# Substitutions in a minibinder against a heme NO-binding domain-containing protein

A tryptophan in a loop is the most distinctive residue of this site, which also takes in neighbouring helices and many acidic side chains. The target is a heme NO-binding domain-containing protein from Bacteroidota, possibly a single domain of it, and the binder has 63 residues. All structures and binding outcomes here are computed, and none has been measured.

Target sequence: MLYIKFNIQDSSKYQDFETLYEHMVKVRQPGFKFEDEEGPEFDWDGMTQAEVDKAVAKLSDFLDQAPEERRYIALIPAYVNEFLQSYLQKDNEKLGALGIQEVLSIFNYLEFDFEVDMDKLERINEHSGIVECSTGNYPFGGLERFLITLRAYSLTPTECFDGFNICEIEWTSNFEYNTTELPERTKTYLNRG

Starting binder: GFDFEEYFEEAADKVEEGATLGEAFLMILDRIEDEEDRFLNVDGFARNARRHRREIYRRRARR

Backbone model:
């Protein structure tokens, strides 16, 4: 099990994050498929060569479509997009040269490469919340981009359990943090049964 | 499963050289000589390439 505890600075932005969280839960359900990413279907049996060539061309055109961009624009608030673009530019002298494709790498992580089950999102009180995840597959894609995503919604991670250690998180800037392992807390947590 | 890892790396290489993902797909498909393997894998390849499209283009952007 993994968890991240965070401070809530803005209730409306927490509600915006709930919308993203619900999407992350939905896309991880067994059998889930985006209808606009299923692609055209063909019965190859009995096709002439001309029919095969046309079908292959349609599949090539399908690969050049970007339905994930439309989902991103519909789902992600502008202030989050701006934060994520700044995060990607922090170590890049090409500031302002990044296109939508680079920020969509974070969206791909949120939809797919963060390989966990989303078990629970809970607002503990007015100022704090927790998200809990499960992994049956290690490595699961790392936590950094998810921590940064929380920051983009003005949710400040303060503590996590990464599967091995409970760590305190100290943010030194918008995009940088230090972790401190808490061995006594970890020992107590692992022995709670 | 599906042998996507080999096709992913080849597609990523072609995109790094300047092809679109659709163009890379056509180049890879032309290379596959066994017609039965070609069509059994075509829809699977296209869906997996779409899923990993952003990673393929991200590799190009790092250059």
């Amino acid at each position: 099990m993994l968890y991240i505890k965070f401070n809530i600075q803005d209730s409306s932005k927490y509600q915006d994050f709930e919308t993203l969280y619900e999407h992350m839960v939905k896309v991880r359900q067994p059998g889930f498929k985006f209808e606009d990413e299923e692609g055209p279907e063909f019965d190859w049996d009995g096709m002439t060569q001309a029919e095969v060539d046309k079908a292959v061309a349609k599949l090539s055109d399908f690969l050049d479509q970007a339905p994930e961009e439309r989902r991103y624009i519909a789902l992600i608030p502008a202030y989050v997009n701006e934060f994520l673009q700044s995060y990607l530019q922090k170590d890049n002298e090409k500031l302002g040269a990044l296109g939508i494709q680079e920020v969509l790498s974070i969206f791909n992580y949120l939809e797919f490469d963060f390989e966990v089950d989303m078990d629970k999102l809970e607002r503990i009180n007015e100022h704090s919340g927790i998200v809990e995840c499960s992994t049956g597959n290690y490595p699961f894609g790392g936590l950094e981009r998810f921590l940064i995503t929380l920051r983009a919604y003005s949710l400040t991670p303060t503590e996590c359990f990464d599967g091995f250690n409970i760590c305190e998180i100290e943010w030194t800037s918008n995009f940088e943090y230090n972790t401190t392992e808490l061995p006594e807390r970890t020992k107590t947590y692992l022995n709670r049964g | 499963g599906f042998d996507f890892e080999e096709y992913f790396e080849e597609a990523a290489d072609k995109v790094e050289e300047g092809a679109t993902l659709g163009e890379a797909f056509l180049m890879i498909l032309d290379r596959i000589e066994d017609e039965e393997d070609r069509f059994l894998n075509v829809d699977g390849f296209a869906r997996n390439a779409r899923r990993h499209r952003r990673e393929i283009y991200r590799r190009r952007a790092r250059r």

Each mutant is made from the best design so far and compared with it. Substitutions always refer to the binder.

## L21K+D43T+R51I

The binder is altered by L21K+D43T+R51I, and its predicted grip loosens greatly. In the starting binder, Leu21 in helix 2 rests on target Leu63, Asp43 grazes target Pro40, Trp44 and Leu59, and Arg51 has no stable partner. The mutant cannot be placed reliably. A charged lysine probably suits the target leucine poorly, though the other substitutions may contribute.

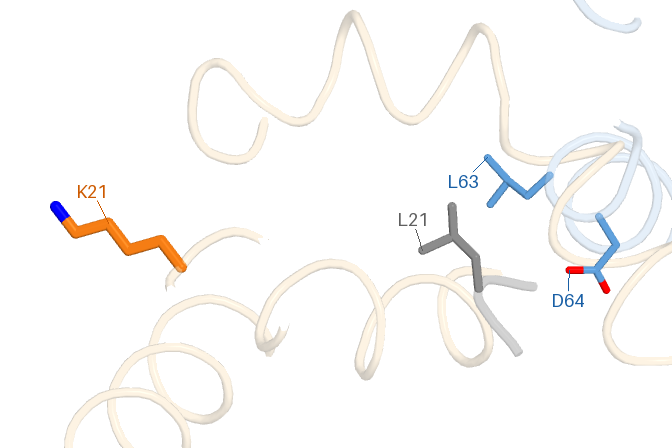
L21K, overlaid on the earlier pose near target Leu63 and Asp64, with the old side chain gray, the new one orange and target residues blue. Each close-up shows one of several predicted models, with close polar atoms joined by dashes; the text counts only contacts that most of the models share.

## L29F+R53H+R54E

Assuming the binder acquires L29F+R53H+R54E, the complex is expected to be less stable. Beforehand, binder Leu29 touches target Val56, while both arginines, in helix 3, form salt bridges with target Glu68. Binder Arg54 also pairs with target Glu111. The new pose is uncertain, but removing positive charge and adding an acid beside these glutamates plausibly turns attraction into repulsion.

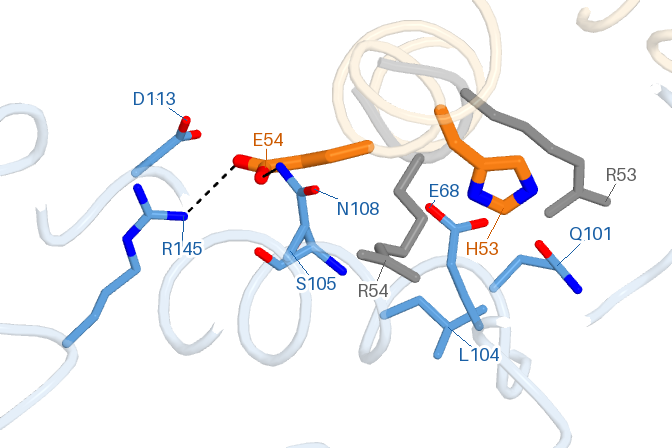
R54E and R53H with target Glu68, Leu104, Asn108 and nearby residues.

## F39Y+R50P+H52I

F39Y+R50P+H52I is predicted to make a far tighter binder than the starting design. All three sit in helix 3. Binder Tyr39 keeps the ring's contacts with target Trp44 and Val52, and position 52 has no lasting contact before or after. Binder Pro50 lies against target Glu37, giving up the arginine's salt bridge to target Glu68 and its hydrogen bonds to the backbone of target Phe62 and Gln65.

The pose shifts: binder Phe25 gains target Val56, binder Val42 gains target Phe42 and Leu59, and binder Arg54 stops packing against target Glu68 and Leu104. Proline may reshape the helix and improve the nonpolar fit, but its effect is not isolated. All three substitutions are carried forward.

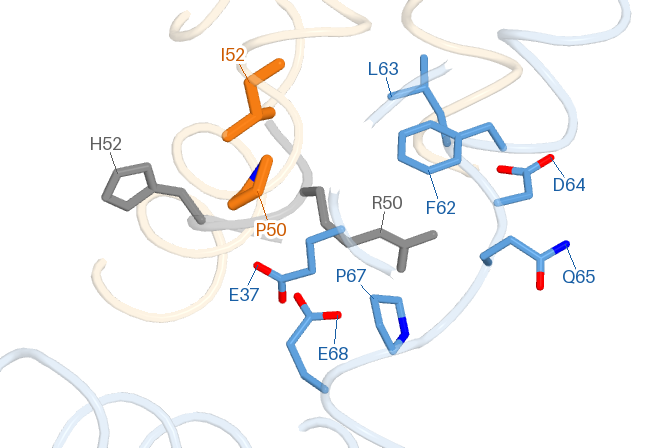
R50P and H52I with target Glu37, Phe62, Gln65, Glu68 and their neighbours.

## F8I

Here F8I lowers predicted binding. Neither side chain at this helix 1 position holds a contact with the target. Elsewhere, binder Val42 loses target Leu59 and binder Arg53 loses target Pro67, while binder Tyr57 gains target Ser105. The effect seems indirect, perhaps because the larger ring supports the binder's fold.

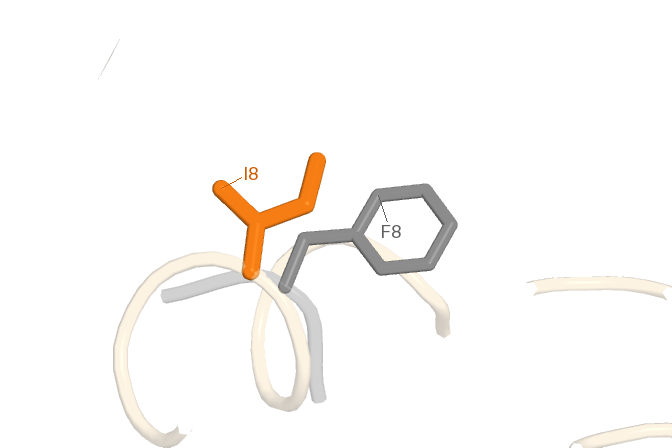
F8I, with no target residue close enough to draw.

## L26E+V42I+R60M

With L26E+V42I+R60M, the binder's modelled grip loosens. Binder Glu26 stays against target Ser60, as the leucine does, and adds a hydrogen bond to it. Binder Ile42 adds target Val56 to the valine's contacts. Binder Met60 loses the arginine's hydrogen bond to target Gln101, and binder Phe45 leaves target Leu63. One possible cost is stripping water from the glutamate, which a hydrogen bond may not repay.

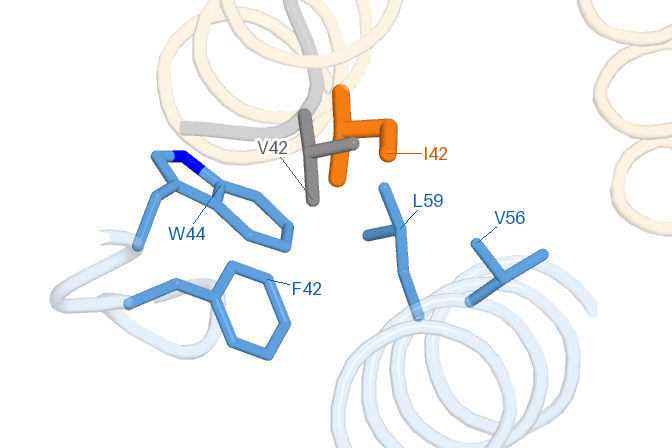
V42I among target Phe42, Trp44, Val56 and Leu59.

## E23Q+V42P+R62E

If the binder takes on E23Q+V42P+R62E, the computed complex is far less stable. Binder Pro42 keeps target Trp44 and Leu59 but loses target Phe42. Binder position 23 only skims the target and position 62 has no settled partner, before or after. Farther along, binder Arg53 loses its hydrogen bond to the backbone of target Phe62. Proline lacks an amide hydrogen and may distort this part of helix 3, although the charge changes could also matter.

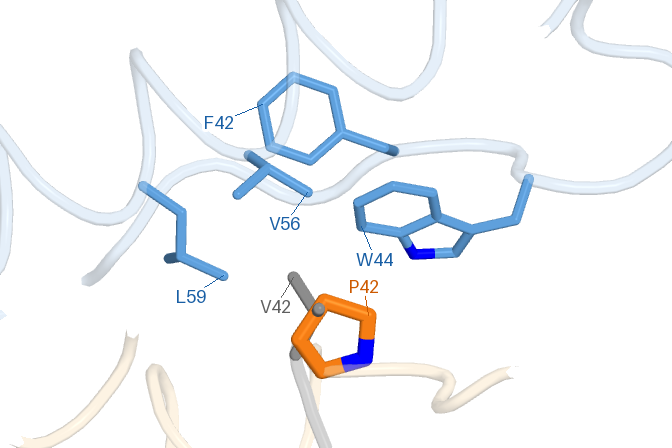
V42P beside target Phe42, Trp44, Val56 and Leu59.

## L26E+I28V+A61G

L26E+I28V+A61G is expected to make a much looser binder than the best design so far. Binder Glu26 again hydrogen-bonds to target Ser60, position 28 stays off the interface, and the Gly61 backbone bonds to target Arg145, which the alanine only brushes. Packing is lost between binder Val42, Phe45 and Tyr57 and target Phe42, Leu63 and Asn108, respectively. The new charge and the smaller side chain in helix 2 may together unsettle the fit.

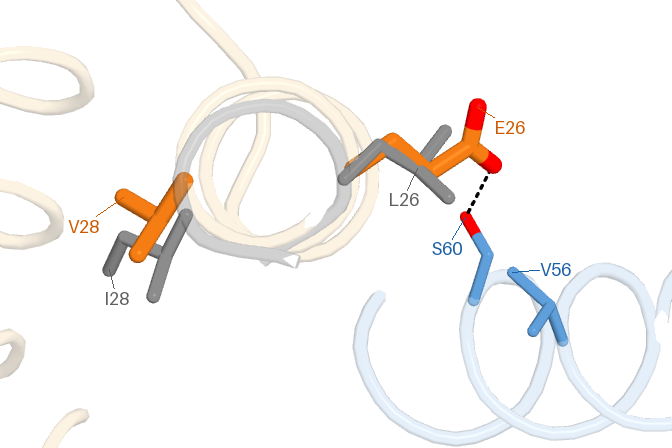
L26E and I28V with target Val56 and Ser60.

## F25K+L26Q

Here F25K+L26Q sharply lowers predicted binding. Binder Phe25 spreads across target Val56, Leu59, Ser60 and Leu63, and binder Leu26 also meets that serine. No dependable pose emerges for the mutant. Charged and polar side chains are probably poor cover for this largely hydrophobic helix face.

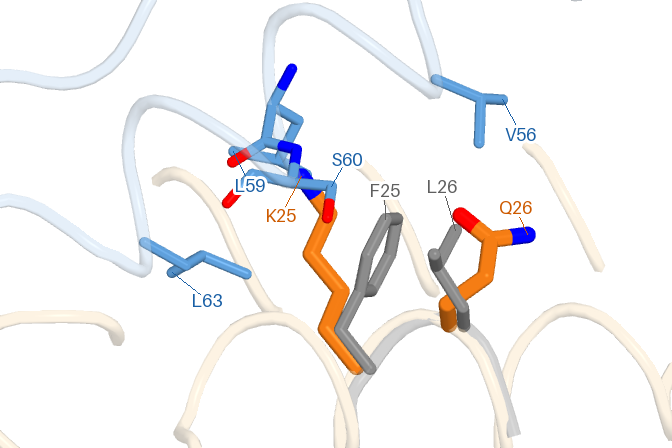
F25K and L26Q, overlaid on the earlier pose, with target Val56, Leu59, Ser60 and Leu63.

## F25Y+Y57Q

The binder is altered by F25Y+Y57Q, and its computed grip becomes much weaker. Binder Tyr57 ordinarily hydrogen-bonds to target Glu68 and lies against target Leu104 and Asn108; the mutant's contacts cannot be assigned. Glutamine lacks that broad ring, and a hydroxyl at binder position 25 may be awkward to bury among the target's leucines. Either could explain the loss.

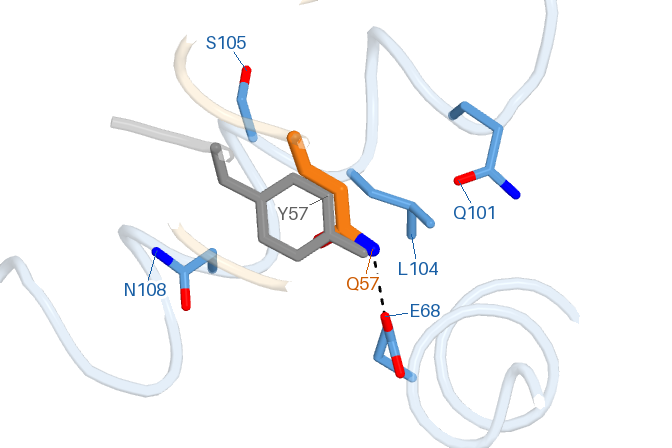
Y57Q with target Glu68, Gln101, Leu104, Ser105 and Asn108.

## G22N+E23W+A61Y

Assuming the binder acquires G22N+E23W+A61Y, the complex is predicted to be far less stable. The backbone of binder Gly22 hydrogen-bonds to target Ser60 and Asp64, whereas binder Glu23 and Ala61 make only glancing contacts. The mutant's placement is unresolved. Every substitution adds bulk, and a side chain at position 22 may block the close approach that glycine allows.

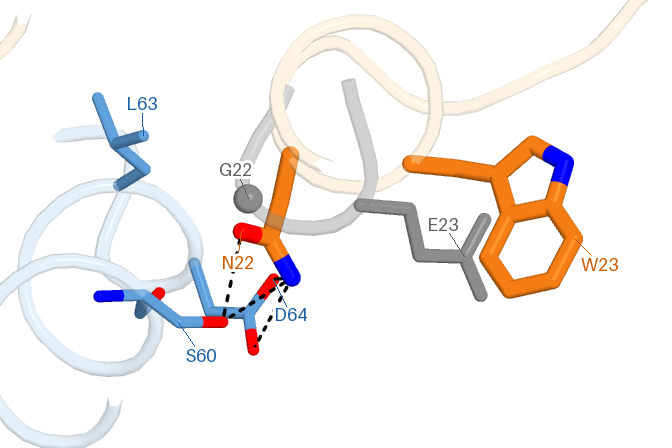
G22N and E23W near target Ser60, Leu63 and Asp64.

## E36D+R60L

E36D+R60L likely makes a far looser binder, according to the prediction. Binder Glu36 has no regular target partner, while binder Arg60 hydrogen-bonds to target Gln101. Leucine's side chain cannot make that bond, but with no trustworthy new pose, the contacts leave the size of the loss unexplained.

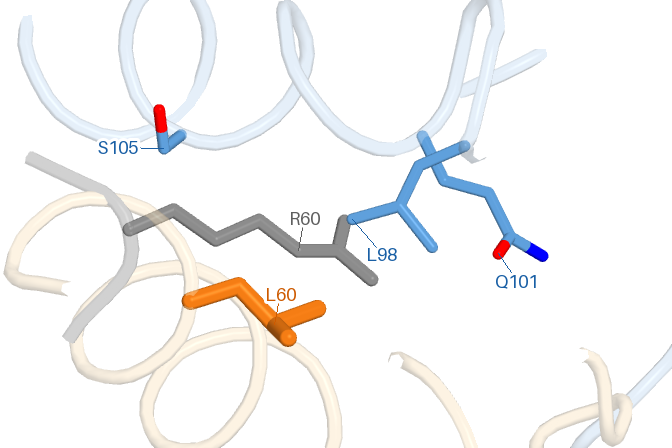
R60L near target Leu98, Gln101 and Ser105.

## V42I+R60M

Here V42I+R60M keeps predicted binding about steady, and the pair is not retained. Binder Ile42 gains target Val56, but Met60 forfeits the bond to target Gln101, and binder Gly22 loses its bond to target Ser60. Gains and losses may cancel. The same pair fares worse with L26E added, which points to that glutamate as harmful. The bond to target Gln101 also appears dispensable in this setting.

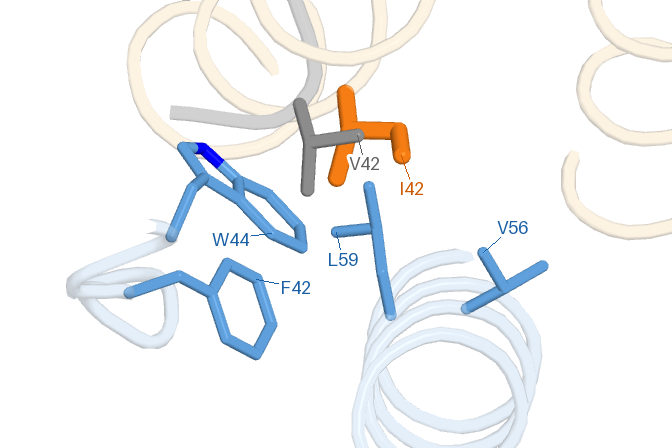
V42I with target Phe42, Trp44, Val56 and Leu59.

## V42I+A61G

The binder is altered by V42I+A61G, and its predicted grip tightens. Binder Ile42 keeps target Phe42, Trp44 and Leu59 and extends to target Val56, plausibly filling the hydrophobic patch better with its extra carbon. Near the end of helix 3, binder Gly61 replaces the alanine's faint contacts with a backbone hydrogen bond to target Arg145. Each substitution also occurs in a poorer mutant and neither is tested alone, so the gain belongs to the pair. Both are carried forward.

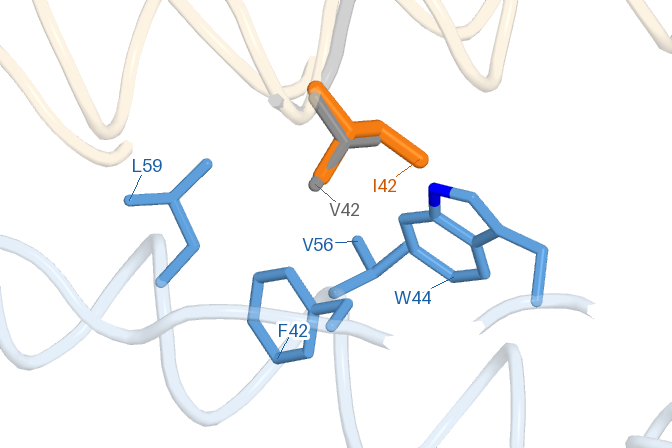
V42I facing target Phe42, Trp44, Val56 and Leu59.

## A49F+R53F+Y57F

Should the binder acquire A49F+R53F+Y57F, the modelled complex is much less stable. Beforehand, binder Ala49 sits against target Phe62, Arg53 bonds to the backbone of target Phe62 and Leu63, and binder Tyr57 bonds to target Glu68. The mutant has no well-defined pose. Phenylalanine cannot supply these side-chain hydrogen bonds, and it may be too large for the alanine's space.

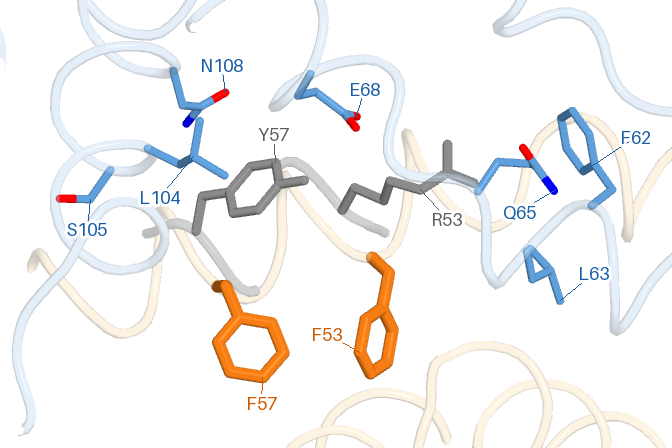
Y57F and R53F, overlaid on the earlier pose, with target Phe62, Leu63, Glu68, Leu104 and nearby residues.

## N41L

N41L is predicted to make a tighter binder than the best design so far. Neither residue at this helix 3 position steadily touches the target. Binder Ala46 trades target Leu59 for Pro40, binder Phe25 loses target Val56, and binder Gly22 loses its bond to target Ser60. These changes do not explain the gain; leucine's greater preference for helices may steady the binder. The substitution is kept.

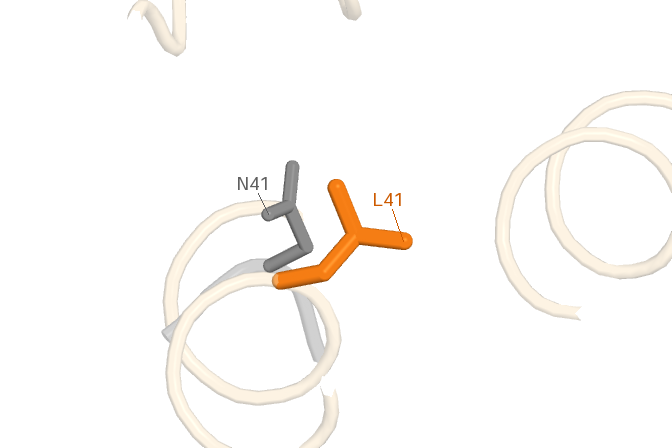
N41L, with no target residue near enough to show.

## The resulting design and what the target wants

The best design overall carries F39Y+N41L+V42I+R50P+H52I+A61G and is predicted to bind far better than the start, with a confidently modelled interface.

Final binder: GFDFEEYFEEAADKVEEGATLGEAFLMILDRIEDEEDRYLLIDGFARNAPRIRREIYRRRGRR

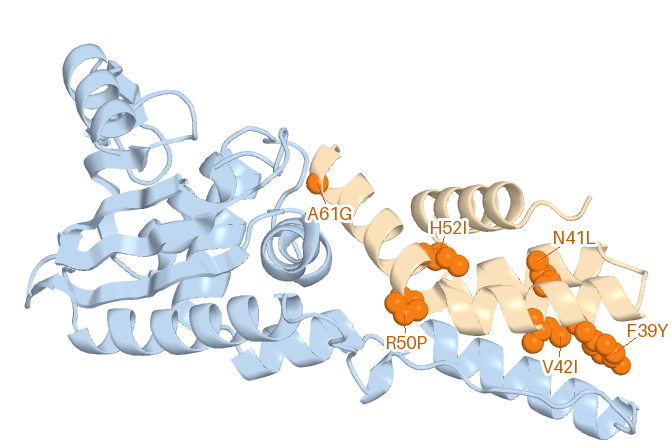
The whole final complex, with the target pale blue, the binder pale orange and side chains that differ from the start as orange spheres.

The predictions favor hydrophobic cover for the target helix bearing Val56, Leu59 and Leu63, supplied by binder Leu21, Phe25, Leu26, Leu29 and Phe45. Around target Trp44, they favor an aromatic ring at binder position 39 and a branched aliphatic side chain at 42. Compact residues occupy the close approaches: binder Gly22 at target Asp64, and binder Ala49, Pro50 and Gly61 at target Phe62, Glu37 and Arg145, respectively.

On the polar side, the favored design uses binder Arg53 to bond to the target backbone and binder Tyr57 to cover target Glu68, Leu104 and Asn108. Binder Arg58 and Arg63 pair with target Asp113 and Glu102. Away from the interface, single substitutions support Phe8 and Leu41 in the binder.

The predictions disfavor glutamate at binder position 26. More tentatively, since these changes come in groups, they argue against charged or polar groups at binder positions 21 and 25, bulk at 22 and 49, proline at 42, acid at 54, and loss of the hydrogen-bonding side chains at 53 and 57.